# Side-chain changes in a nanobody against ribose-5-phosphate isomerase B

The target was a bacterial ribose-5-phosphate isomerase B.

Target sequence: MKIAIGNDHAGTDYKLAIVGLLKSMSIEITNYGTDTIDSVDYADFVHPVATDVHNDDVDFGIIICGSGNGASMTANKHQKVRCALCWTKEIVQLSREHNDANILSIPARFVSLPQALEMVKTFLDTPFEGGRHERRIEKIPCS

Starting nanobody (the binder, numbered sequentially along the chain): EVQLVESGGGLVQAGGSLRLSCVASGITDIGFVMAWYRQPPGNERDWVATILDERTFYADSVKGRFTVSRDNAKNTLYLQMNSLEPEDTATYYCWDFDTDIWGQGTLVTVSS

All structures and outcomes here came from computational prediction rather than measurement, and real binding may differ.

1. Phe57Leu changed a residue in the binder's CDR2 loop, where the phenylalanine had rested against the target's Asp13, Ala17 and Leu113. Predicted binding after Phe57Leu was worse than that of the starting design, which remained the best so far. The mutant had no reliable placement on the target, so its contacts could not be read. Leucine is hydrophobic too, but it may lack the broad, flat face needed to cover this patch.

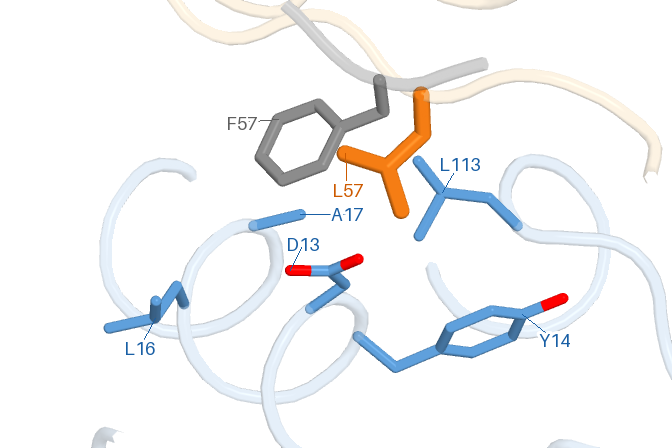
Phe57Leu near the target's Asp13, Ala17 and Leu113, with the old side chain in gray, the new one in orange and target residues in blue. The close-ups each come from a single predicted structure, whose polar contacts are dashed; only those that persist from model to model count as bonds in the text.

2. Leu52Phe, also in CDR2, replaced a leucine that lay against Ala17, Gly20 and Leu21 on a target helix. In this mutant, predicted target binding was greatly diminished, and the change was dropped. No dependable complex emerged. Alanine and glycine let a partner come very close to a helix backbone, and a rigid aromatic ring was probably too bulky for such close quarters.

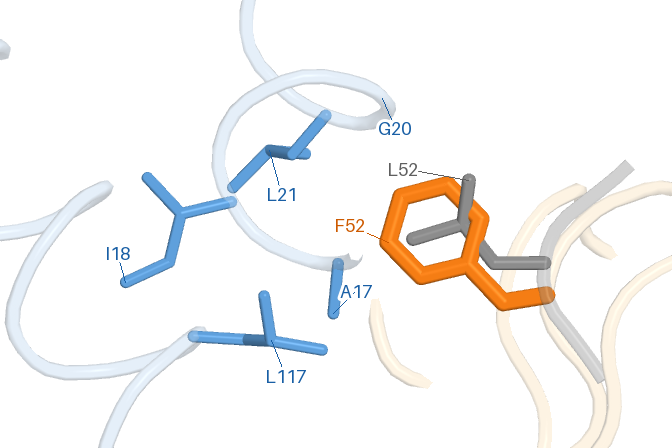
Leu52Phe beside the target's Ala17, Gly20 and Leu21.

3. Leu52Ile swapped the same leucine, with its contacts to the target's Ala17, Gly20 and Leu21, for its isomer. The computed effect on binding was unfavorable, and leucine stayed. The binder's position on the target became uncertain. Since the two residues match in size and are both hydrophobic, the loss suggested that the site was sensitive to exactly where the carbon atoms sat.

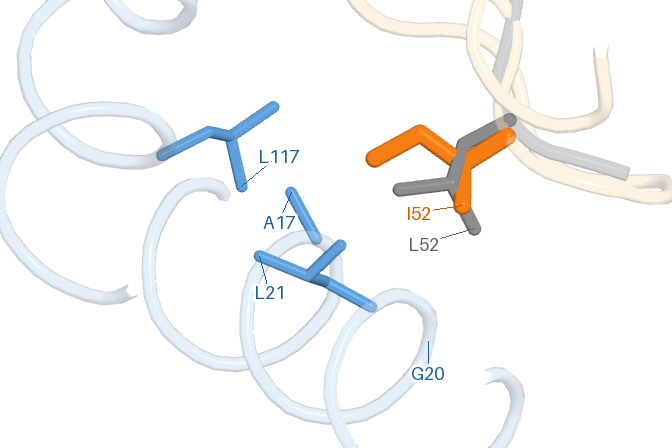
Leu52Ile with the target's Ala17, Gly20 and Leu21.

4. Leu52Gly removed the side chain that had met the target's Ala17, Gly20 and Leu21. For this variant, the predicted affinity declined steeply, so it was set aside. There was no trustworthy bound structure to inspect. Glycine would leave nothing to cover the helix surface, and its flexibility could also have loosened CDR2.

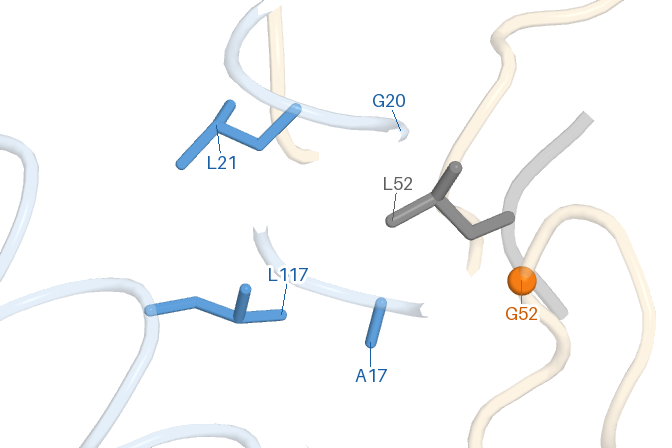
Leu52Gly opposite the target's Ala17, Gly20 and Leu21.

5. Trp95Arg altered the binder's CDR3, where the tryptophan had leaned on the target's Pro114. Modelled binding after Trp95Arg was far worse than that of the best design so far, still the starting sequence. The mutant did not settle convincingly on the target. Aromatic rings stack well against proline, and a flexible, charged arginine was likely a poor substitute, even with the target's acidic Glu118 nearby.

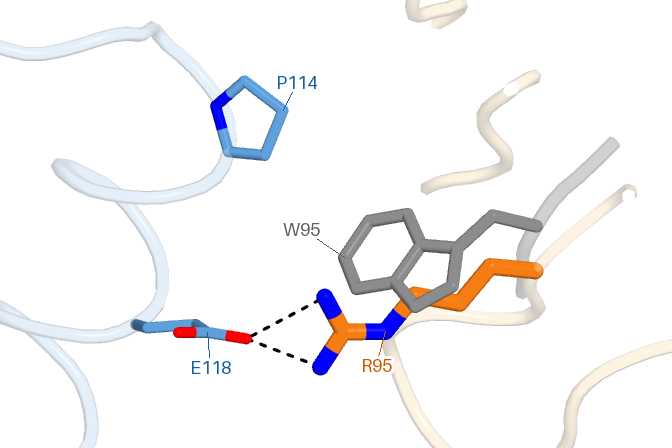
Trp95Arg near the target's Pro114 and Glu118.

6. Phe57Arg put a positive charge in place of the binder ring that touched the target's Asp13, Ala17 and Leu113. The mutant's expected target binding was sharply diminished, and phenylalanine was kept. Its bound position was too uncertain to interpret. Arginine might in principle pair with Asp13, but Ala17 and Leu113 are nonpolar, and covering them with a charged group probably cost more than any pairing returned.

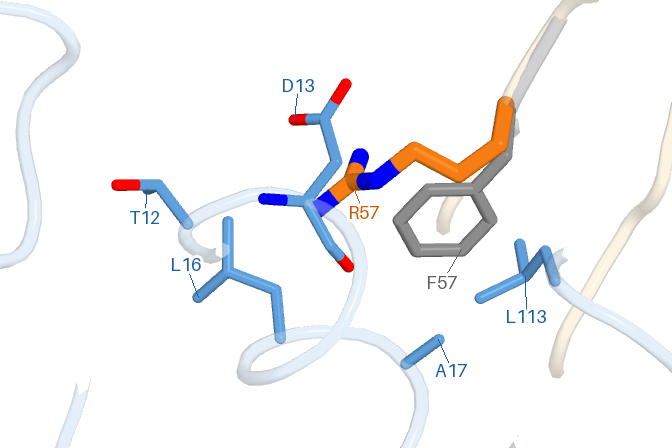
Phe57Arg laid onto the earlier design's pose, with the target's Asp13, Ala17 and Leu113.

7. Val33Trp enlarged a CDR1 residue that had only grazed the target's Leu117. The change was predicted to be strongly unfavorable for binding and was not carried forward. No clear binding arrangement was found. A light contact does not necessarily mean spare room, and the large indole may have collided with the target or with neighboring binder side chains.

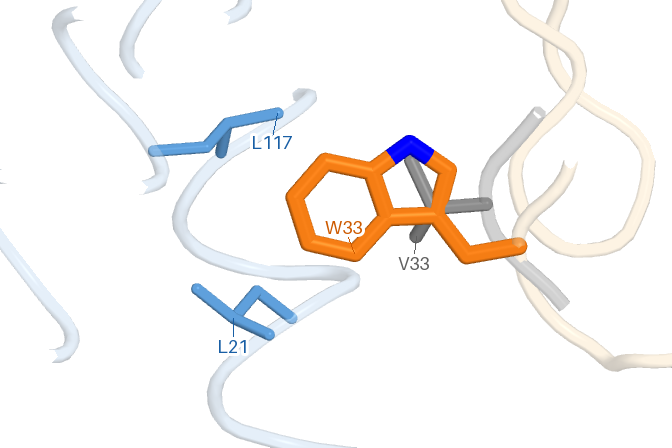
Val33Trp near the target's Leu21 and Leu117.

8. Phe97Pro changed a CDR3 residue that had nestled among the target's Leu21, Leu117, Glu118 and Lys121. For this variant, the computed affinity fell a long way, leaving the starting design in place. The prediction offered no credible docking. Proline probably could not reach far enough toward the two target leucines, and its constrained backbone may have bent the loop.

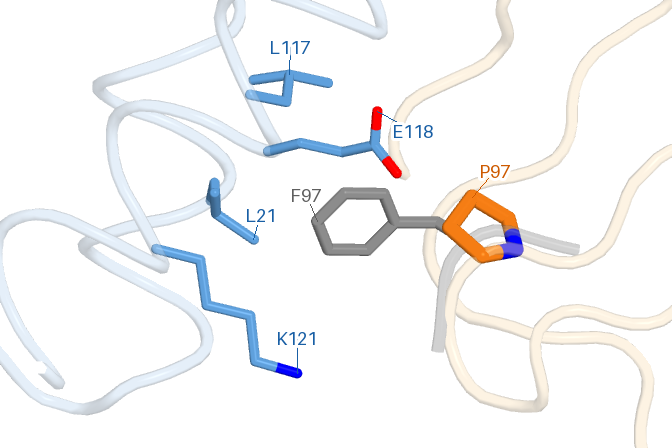
Phe97Pro laid onto the earlier design's pose, with the target's Leu21, Leu117, Glu118 and Lys121.

9. Phe57Tyr added a hydroxyl to the binder ring lying on the target's Asp13, Ala17 and Leu113. Predicted binding after Phe57Tyr was worse than that of the best design so far, and the change was discarded. The complex was again poorly defined. The hydroxyl may have been crowded or left without a hydrogen-bond partner. Together with the leucine and arginine results, this suggested that position 57 suited a plain, nonpolar ring.

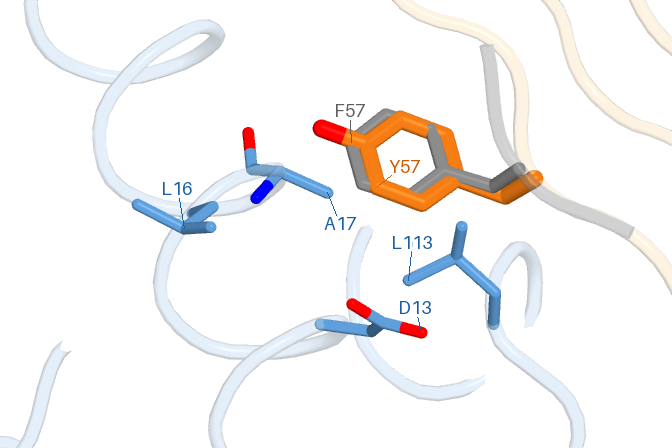
Phe57Tyr beside the target's Asp13, Leu16, Ala17 and Leu113.

10. Leu52Val shortened by one carbon the binder side chain that touched the target's Ala17, Gly20 and Leu21. In this mutant, predicted target binding was greatly enhanced, and it became the best design so far. Val52 kept Ala17 and Gly20 but let go of Leu21. Elsewhere, the binder's framework residue Trp47 gained a contact with the target's Ser112, and Thr50 in CDR2 gained one with Leu113. The shorter side chain probably let the binder sit more snugly. Branching near the backbone could not be the whole explanation, because isoleucine branches there too and had fared worse.

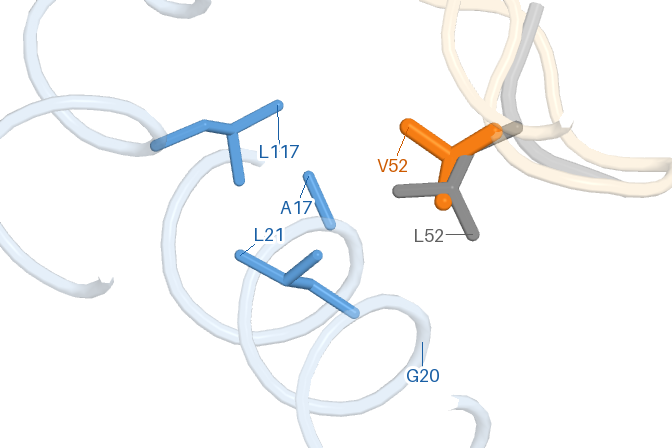
Leu52Val against the target's Ala17, Gly20 and Leu21.

11. Val52Thr, made on the new best design, exchanged a methyl for a hydroxyl in the side chain facing the target's Ala17 and Gly20. The modelled effect on binding was very unfavorable, and valine was retained. The mutant could not be placed with confidence. Threonine has nearly the shape of valine, so polarity was the likely problem: neither target residue has a side chain that could hydrogen-bond to a buried hydroxyl.

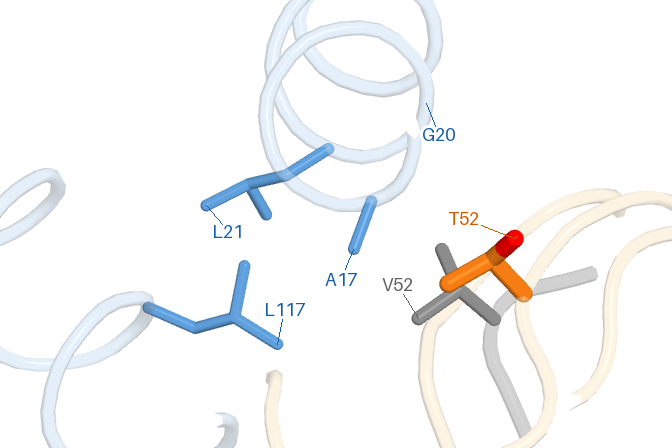
Val52Thr facing the target's Ala17 and Gly20.

12. Val52Pro replaced the same valine, in contact with the target's Ala17 and Gly20, with a ring of similar size. For this variant, the expected affinity declined heavily, and the Val52 design stayed ahead. It yielded no reliable complex. Being small and nonpolar was apparently not enough, perhaps because proline removes a backbone hydrogen-bond donor and restricts the shape of CDR2.

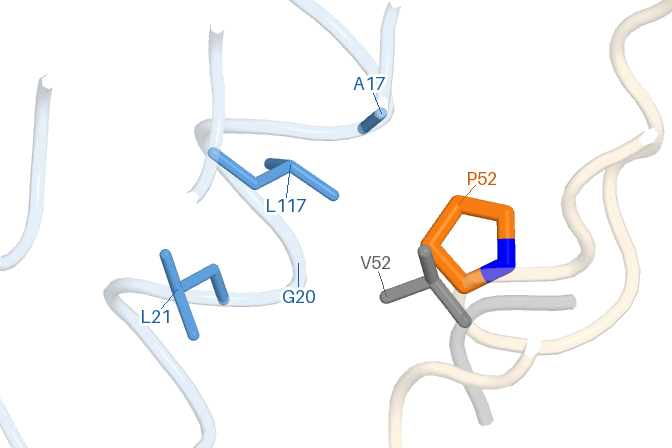
Val52Pro next to the target's Ala17 and Gly20.

13. Phe97Tyr, on the Val52 background, added a hydroxyl to the CDR3 ring that met the target's Leu21, Leu117, Glu118 and Lys121. Computed binding after Phe97Tyr was far worse than that of the best design so far, so the change was left behind. The binder lost its well-defined position. Although Glu118 and Lys121 can form hydrogen bonds, the longer side chain may have been cramped, or may have pushed its polar tip toward the leucines.

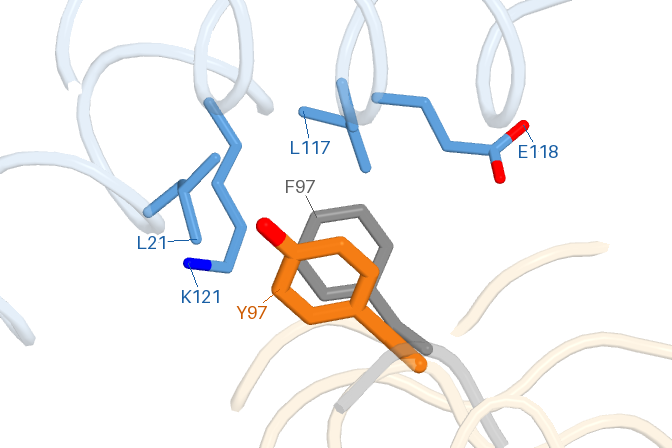
Phe97Tyr laid onto the earlier design's pose, with the target's Leu21, Leu117, Glu118 and Lys121.

14. Phe97Leu put an aliphatic side chain in place of that same ring among the target's Leu21, Leu117, Glu118 and Lys121. The mutant's predicted target binding was enhanced, and with both Val52 and Leu97 it became the best design so far. Leu97 touched the same target residues as phenylalanine had, so the contacts alone did not explain the gain. A smaller, more adaptable hydrophobe may have fitted more comfortably, while keeping the reach that proline lacked and avoiding tyrosine's hydroxyl.

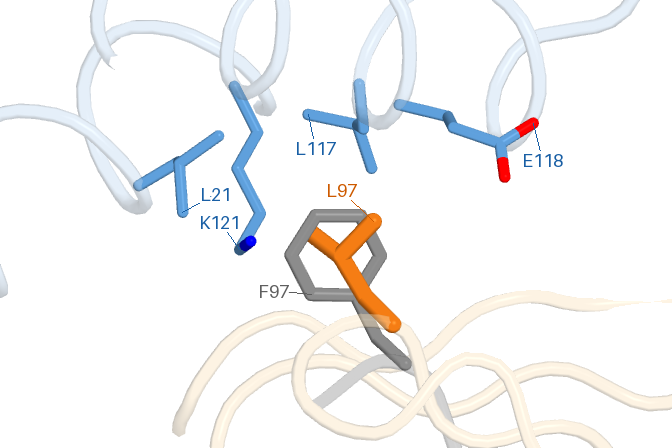
Phe97Leu among the target's Leu21, Leu117, Glu118 and Lys121.

15. Asp53Gly + Arg55Leu removed two charges from the binder's CDR2. Asp53 had made no consistent contact with the target, and Arg55 had only brushed its Leu16. The pair was predicted to be favorable for binding, and both changes were kept. Leu55 now packed against Leu16, Gly53 still had no lasting target contact, and the binder's Val52 lost touch with Ala17. Leucine against leucine is a natural hydrophobic match, and glycine may have eased the turn of the loop. Neither change was tested alone, so the gain could not be assigned to either.

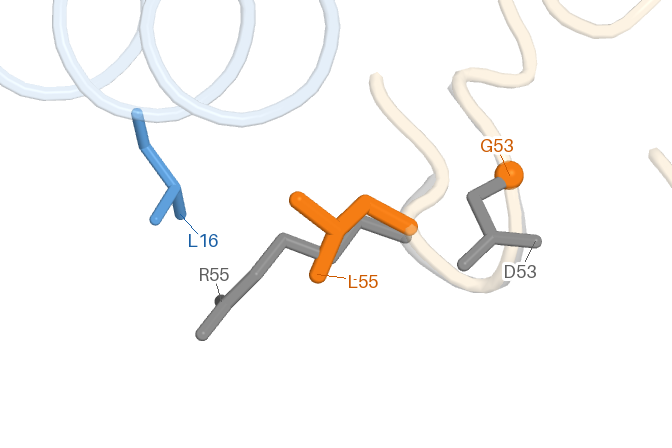
Asp53Gly + Arg55Leu with the target's Leu16.

The best design overall carried Leu52Val + Asp53Gly + Arg55Leu + Phe97Leu. Its predicted binding was far better than that of the starting nanobody, and its interface was modelled with confidence.

Final sequence: EVQLVESGGGLVQAGGSLRLSCVASGITDIGFVMAWYRQPPGNERDWVATIVGELTFYADSVKGRFTVSRDNAKNTLYLQMNSLEPEDTATYYCWDLDTDIWGQGTLVTVSS

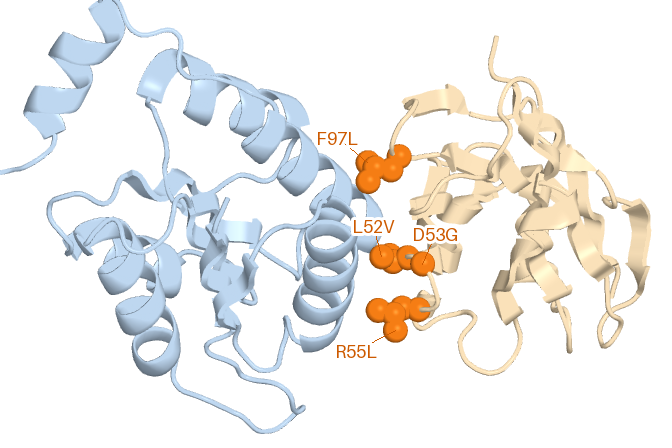
The whole final complex, with the target in pale blue, the binder in pale orange and the side chains that differ from the start as orange spheres.

In the final model, the binder covered two helical stretches of the target, Asp13 to Ser24 and Leu113 to Lys121. Along the first, the binder's Phe32 met Ser24, Val52 met Gly20 and Leu55 met Leu16. Along the second, its Ala35, Tyr37, Trp47 and Trp95 gathered around Pro114, with Trp47 also touching Ser112 and Leu113, Thr50 touching Leu113, and Trp95 reaching Glu118. The binder's Phe57 and Leu97 each spanned both stretches. Its Asp100 formed a salt bridge with the target's Lys89 but also lay near the like-charged Glu118, a tension that no mutant tested.

For this target, the predictions favored closely fitted, nonpolar side chains on the binder: a compact valine at 52, an unsubstituted phenyl ring at 57, tryptophan over arginine at 95 and leucine at 97. Glycine at 53 and leucine at 55 were supported only as a pair. The predictions argued against extra bulk at 33 and 52, hydroxyls at 52, 57 and 97, arginine at 57 and 95, proline at 52 and 97, and stripping position 52 down to glycine.